# Fitting a nanobody to the methyltransferase RsmD

A surface rich in loops, lysines and arginines poses a chemical problem: its charges and exposed backbone are already well served by water. A binder must replace the hydrogen bonds it displaces while finding nonpolar surface to bury. Our site of this kind lies on RsmD, a 16S rRNA (guanine(966)-N(2))-methyltransferase from Bacteroidota.

Target sequence: MRIISGQYKGKKIPVPPHFRARPTTDFAREALFNILTNHFNFRGVKVLDLFSGTGSIGYEFASRGAVKIDMIEIDKGYTDFIKKTAERLGFEQINVYHHDVFKLIPRLKDKYDIIFADPPYDLGRIPEIPGLIFNNNLPEKYGWFILEHGKNYDFSGYTHFKELRKYGSVHFSVFVLTPRSPLSRERGGLRG

Starting nanobody: QVQLVESGGGLVQPGGSLRLSCAASGFILRDANTNWVRQPPGKGLEWVSGIHRFIIEPTYADSVEGRFTIIRDNDKKMVYLQMTSLKTEDTAVYYCAREDDDNPDDSEVRLAVEGQGTQVTVSS

Co-folded model of the target and the binder:
Amino acid sequence: MRIISGQYKGKKIPVPPHFRARPTTDFAREALFNILTNHFNFRGVKVLDLFSGTGSIGYEFASRGAVKIDMIEIDKGYTDFIKKTAERLGFEQINVYHHDVFKLIPRLKDKYDIIFADPPYDLGRIPEIPGLIFNNNLPEKYGWFILEHGKNYDFSGYTHFKELRKYGSVHFSVFVLTPRSPLSRERGGLRG
Amino acid sequence: QVQLVESGGGLVQPGGSLRLSCAASGFILRDANTNWVRQPPGKGLEWVSGIHRFIIEPTYADSVEGRFTIIRDNDKKMVYLQMTSLKTEDTAVYYCAREDDDNPDDSEVRLAVEGQGTQVTVSS
Repeated sequence: MRIISGQYKGKKIPVPPHFRARPTTDFAREALFNILTNHFNFRGVKVLDLFSGTGSIGYEFASRGAVKIDMIEIDKGYTDFIKKTAERLGFEQINVYHHDVFKLIPRLKDKYDIIFADPPYDLGRIPEIPGLIFNNNLPEKYGWFILEHGKNYDFSGYTHFKELRKYGSVHFSVFVLTPRSPLSRERGGLRG
Repeated sequence: QVQLVESGGGLVQPGGSLRLSCAASGFILRDANTNWVRQPPGKGLEWVSGIHRFIIEPTYADSVEGRFTIIRDNDKKMVYLQMTSLKTEDTAVYYCAREDDDNPDDSEVRLAVEGQGTQVTVSS
């Protein structure tokens, strides 16, 4: 795999031959970051990457200036690879957890500006994921949750749903905590 | 100490333009969410525009969208409000305010108004 942009643009990351590389994952990664680049400056953001696989999304965020990248992956081979890769590249902001996403999410204490999930295609629990994210208060006030899924899922009726982005067979559903309504404020502050 | 100092207000005719300035000190502007709010004569505060520390697209109240532009210059520690096509209902005291960071758990946003504001009067 190769980092697309940021400080490590063009850096090659060798993937062990027995790991399954997904050609659509490279395409999907480009599409995801096109969506995000139109909305976020990545410098200073906090990221949660769920079902991280070989870590390609996390490395991209690190290269683009994210300050915290928590990555959850159940496969020990993948988490060991991510740890080694992050150490070799000096990505100190990457924290990888060898854990079940559904079990770890309720125990997380941090909030995140960007949450991404790319669950396995055959996971029966995909419809539960948006509720898991929001019921555990993981998004920051202005944060996005992005769920990658196939064309057979429709999240448009879900609480917090914002939009659907389609890239062939790869779909991204975007969810937000705060509606786009103007903020209502009371005057306050300290006068020194 | 935190300071936000507004300037650039004045008297203009309807259809005119003004640029308001907000000089920030005592905090890192790049790391803050900064907003413009206004208080029309005899009314409460209303939100005008905001710019987030990470989010590229500024936000605007419906009443000013397309006419006002918020601009942040992190190097000069300045936030601006470029106002065009001014209307009499834009008459108000304008304040620069930063978002209160002590609200970690809900969707509510609280603004800290620190300065004296700058008067904008749109009169025909």

All structures and outcomes here are computed, not measured. Numbering runs sequentially along each chain, without an antibody scheme. Each trial alters the best design so far, called the reference.

At the start, binder F54, I55 and I56 lie along the target's H39 to V45 stretch. Binder H52 and E99 meet target Y142, and E99 also forms a salt bridge with target K141.

## Trial 1: D106P and V113W

Engineered into the reference, D106P and V113W tighten predicted binding. Binder D106 only grazes target K141, whereas proline rests against target L177. Binder V113 has no lasting partner, whereas tryptophan reaches target L190. Both plausibly bury more nonpolar surface, though their effects cannot be separated. Both swaps carry forward.

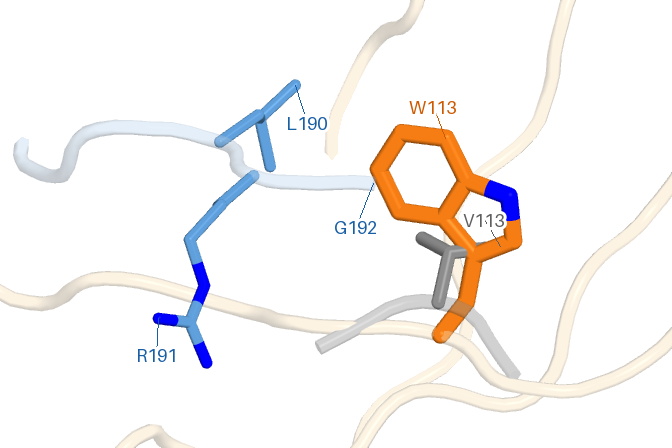
V113W near target L190, R191 and G192, with the old binder laid onto the new pose (old side chain gray, new orange, target residues blue). In every panel, a dashed line is a polar contact in that particular model; the text follows the consensus of the predictions, so the two can differ.

## Trial 2: H52M and I56N

If you make H52M and I56N, predicted binding drops sharply. In the reference, H52 touches target Y142, and I56 covers target H39 and F40 while bonding to the H39 backbone. Polar asparagine may suit that patch poorly, but the variant has no reliable pose to inspect. The reference stands.

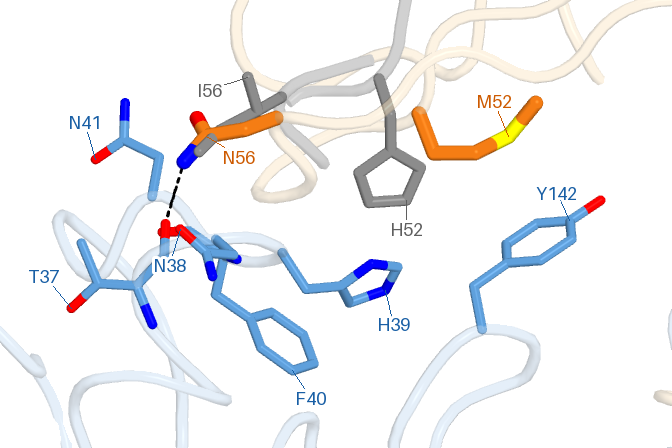
I56N and H52M with target H39, F40 and Y142.

## Trial 3: H52I and S107V

If H52I and S107V were made, binding would be expected to improve greatly. Isoleucine keeps histidine's contact with target Y142, although binder I55 loses its own. Where serine merely brushes target T178 and R180, valine nestles against both and makes a backbone-to-backbone hydrogen bond with R180. Binder D105 gains a salt bridge to the same arginine.

Valine favors an extended backbone, which may align the two loops, but I52 could also contribute. Both swaps join the reference.

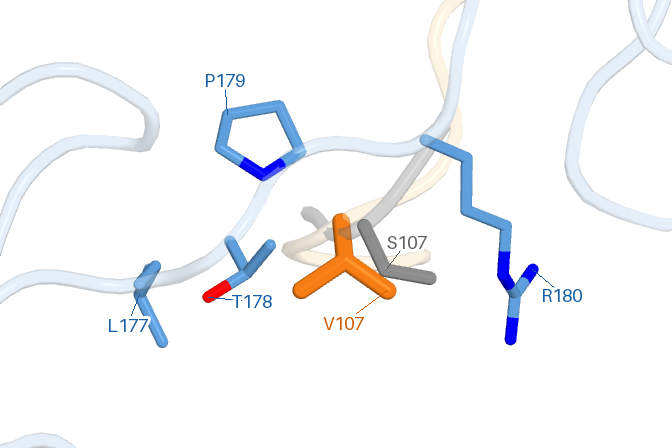
S107V beside target L177 through R180.

## Trial 4: P106W and A112W

Built into the reference, P106W and A112W greatly loosen modelled binding. Both old side chains touch the target only lightly. W106 now lies against target K111, N137 and L177, and W112 against target G189. However, the pose shifts, and target R180 loses both its salt bridge and its backbone bond to the binder. The added bulk seems to cost more than it earns, and neither swap is kept.

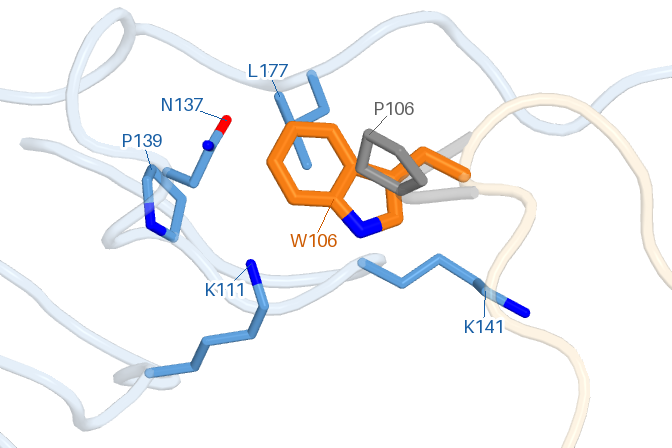
P106W among target K111, N137 and L177.

## Trial 5: I52H and E108Y

Make I52H and E108Y, and computed binding falls steeply. Position 52 still contacts target Y142. Y108 retains glutamate's backbone hydrogen bond to target K141 but leans on target R180 instead of G188. The binder moves, and its D105 loses the salt bridge to R180. Tyrosine may compete for that arginine, and the returning histidine may also cost something. We keep the reference.

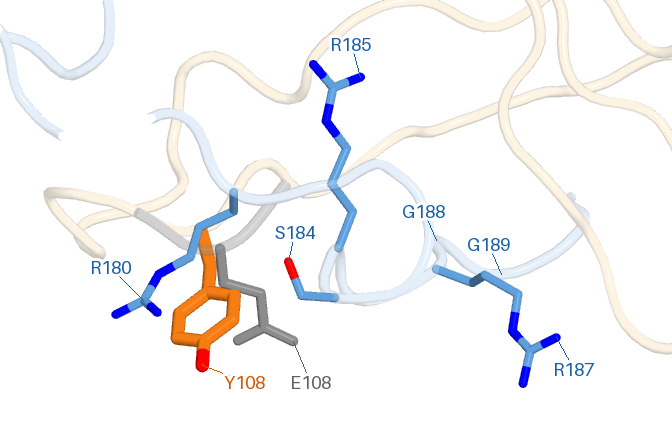
E108Y near target R180 and G188.

## Trial 6: I55T and E99M

Were I55T and E99M made, binding would be badly compromised, the prediction says. Binder I55 normally rests on target H39, while E99 pairs with target K141 and hydrogen-bonds to target Y142. Methionine cannot reproduce those polar links, and threonine offers less nonpolar surface. With no dependable pose, either explanation remains an inference. Both swaps are dropped.

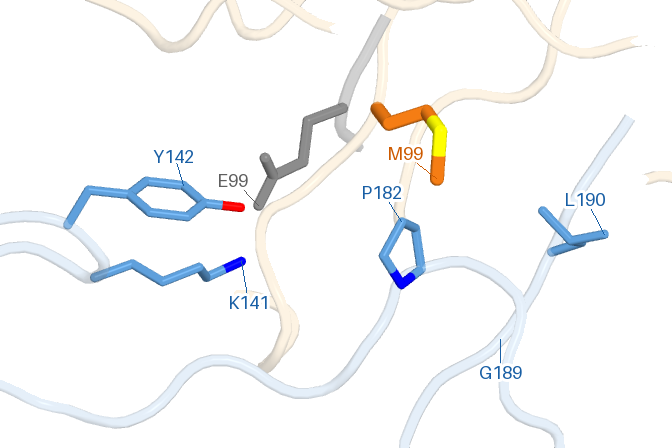
E99M near target K141 and Y142, with the variant laid onto the earlier pose.

## Trial 7: I56R and V107D

Introduced together, I56R and V107D weaken predicted binding severely. R56 keeps the backbone bond to target H39 and trades isoleucine's packing for hydrogen bonds to target T37, F40 and N41. D107 loses valine's packing and backbone bond at target R180, and binder D105 loses its salt bridge. The new hydrogen bonds apparently cannot repay these losses, so the reference stays.

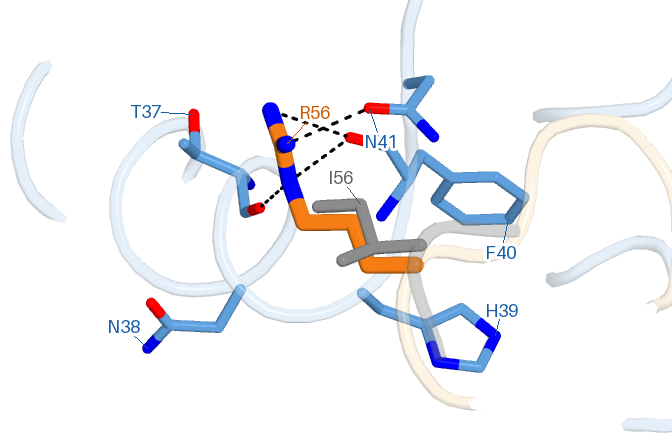
I56R alongside target T37 through N41.

## Trial 8: I52W and E99V

If you make I52W and E99V, modelled binding goes far down. Both original residues contact target Y142, and the variant cannot be placed with confidence. Valine, like methionine earlier, removes the charge facing target K141, while tryptophan might crowd Y142. Neither is retained.

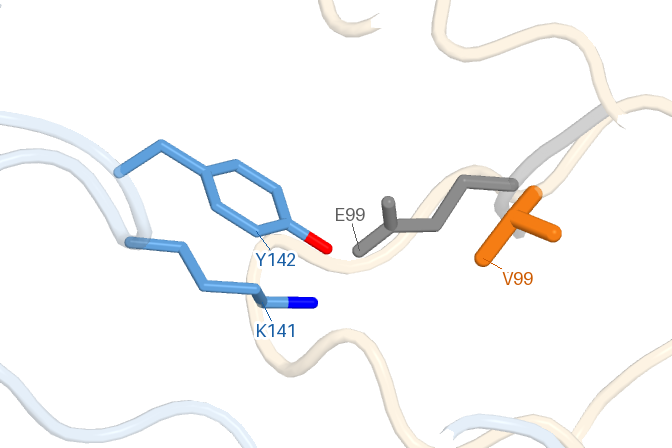
E99V by target K141 and Y142, with the variant superimposed on the earlier pose.

## Trial 9: D100S and V109Y

If D100S and V109Y were made, binding would be expected to suffer greatly. Binder D100 scarcely reaches target R191, while V109 sits against target P182. Tyrosine may be too large there, but no trustworthy pose is available to check. The reference is unchanged.

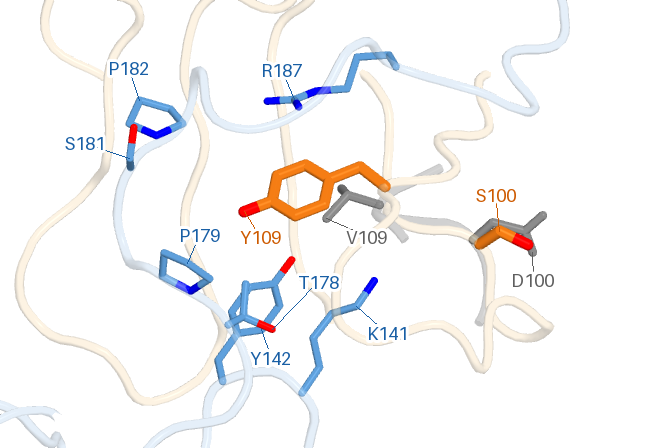
V109Y and D100S with target residues including K141, Y142 and P182.

## Trial 10: R30Q and A112W

Engineered into the reference, R30Q and A112W roughly preserve predicted binding. Glutamine removes a positive charge near target R43 and settles against it, and binder D31 gains a salt bridge there. W112 skims target G189, much as alanine skims R191, while binder L45 and W113 leave target L190. Gains and losses may cancel, and neither swap is adopted. Tolerance of W112 here casts suspicion on P106W in trial 4.

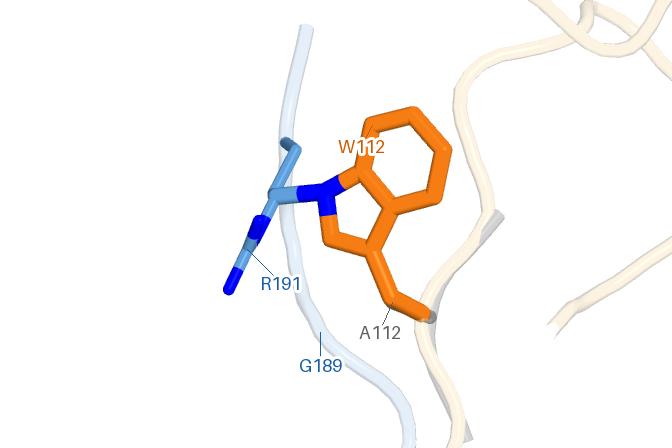
A112W near target G189 and R191.

## Trial 11: D100R and L111Y

Make D100R and L111Y, and computed binding drops a long way. Binder L111 fits against target P182 and L190 and bonds to the backbone of target R191, which D100 grazes. Neither replacement holds a steady contact, and binder V107 and V109 lose packing too. The disturbance seems to spread along the binder's loop. We discard both swaps.

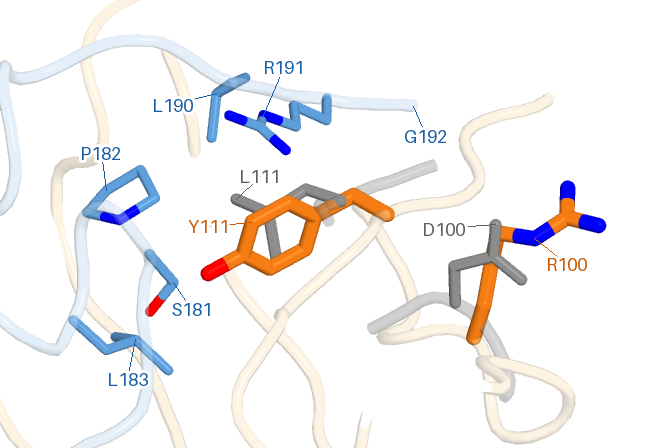
L111Y and D100R with target P182, L190 and R191.

## Trial 12: I52Y and W113V

Were I52Y and W113V made, predicted binding would improve. Tyrosine takes over isoleucine's contact with target Y142, the pose shifts, and binder I55 regains that ring too. Valine gives up tryptophan's contacts with target L190, R191 and G192, so these appear dispensable. Better enclosure of Y142 may explain the gain, though neither swap is tested alone. Both carry forward.

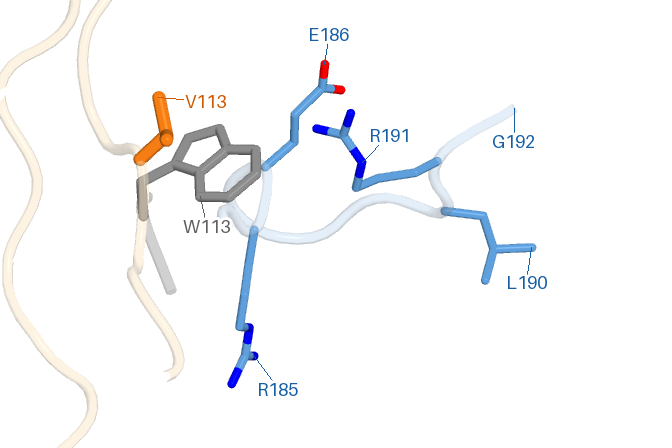
W113V near target L190, R191 and G192.

## Trial 13: N33F and P106A

Placed in the new reference, N33F and P106A loosen modelled binding drastically. Binder N33 only brushes target Y142, as P106 does target K141 and L177. These faint contacts do not explain the result, and no convincing pose emerges. Crowding by phenylalanine or loss of proline's rigidity is conceivable. The reference holds.

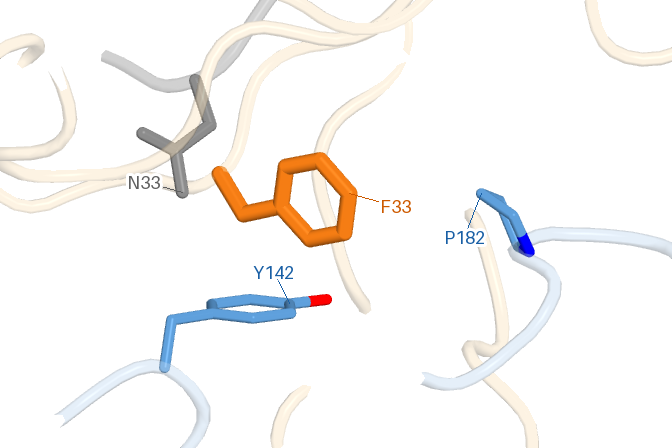
N33F with target Y142 and P182.

## Trial 14: V107E and R110E

If you make V107E and R110E, predicted binding falls heavily. E107 keeps valine's contact with target L177 and its backbone bond to target R180, but no longer packs against T178 or R180. R110E removes a like charge near target R185, yet only grazes target G189 and R191. In the shifted pose, binder R53 pairs with target E140, while binder E108 loses its bond to target K141. Matching overall charge seems insufficient, and neither swap stays.

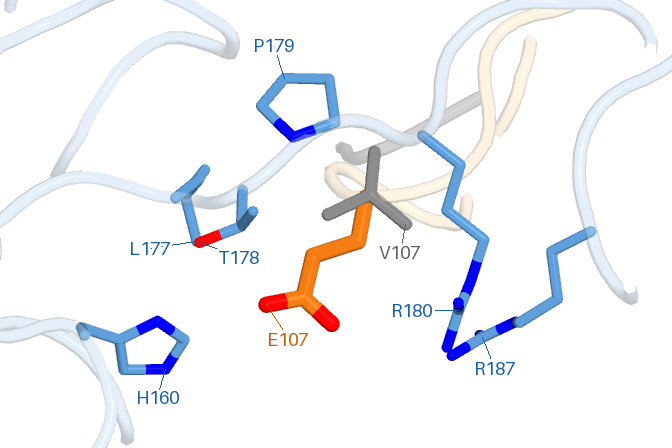
V107E beside target L177, T178 and R180.

## Trial 15: I55V and V109T

If I55V and V109T were made, binding would be expected to weaken greatly. Binder I55 spans target H39 and Y142, and V109 contacts target P182. One swap removes a carbon and the other replaces a methyl with a hydroxyl. Close nonpolar fit may matter at either position, but the variant's pose is too uncertain to tell. The reference remains.

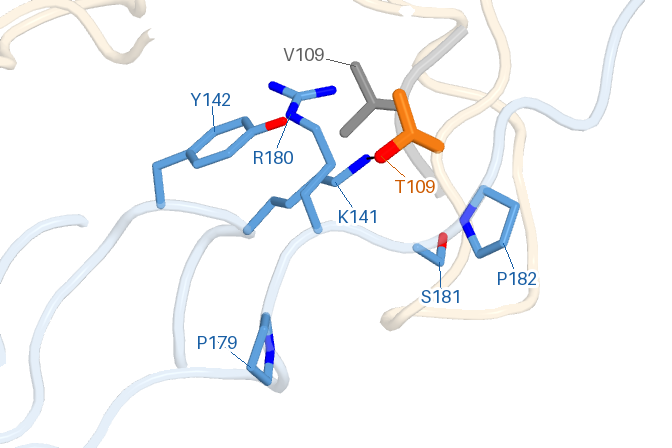
V109T near target P179 through P182.

## What the target asks of a binder

The best design comes from trial 12 and differs from the start by H52Y, D106P and S107V. Its predicted binding is far better than the start's, with moderate confidence in the modelled interface.

Final sequence: QVQLVESGGGLVQPGGSLRLSCAASGFILRDANTNWVRQPPGKGLEWVSGIYRFIIEPTYADSVEGRFTIIRDNDKKMVYLQMTSLKTEDTAVYYCAREDDDNPDPVEVRLAVEGQGTQVTVSS

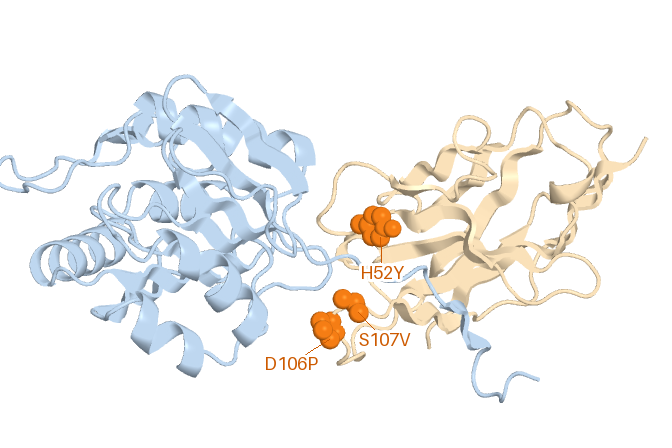
The final complex, with the target pale blue, the binder pale orange and side chains that differ from the start as orange spheres.

Because every trial pairs two swaps, preferences at single positions are inferences. The predictions favor nonpolar binder residues F54, I55 and I56 along target H39 to V45, supported by backbone hydrogen bonds. They favor tyrosine at binder position 52 against target Y142, with E99 engaging both that ring and target K141.

In the binder's long loop, they favor proline at 106 and a compact nonpolar residue at 107, with D105 and the 107 backbone holding target R180. Aliphatic side chains at binder 109 and 111 cover target P182.

The predicted rankings argue against removing the acid at binder position 99, putting charge at 56 or 107, introducing large aromatics at 106, 108, 109 or 111, and making 55 or 109 more polar. Above all, they disfavor new contacts that come at the expense of the hold on target R180.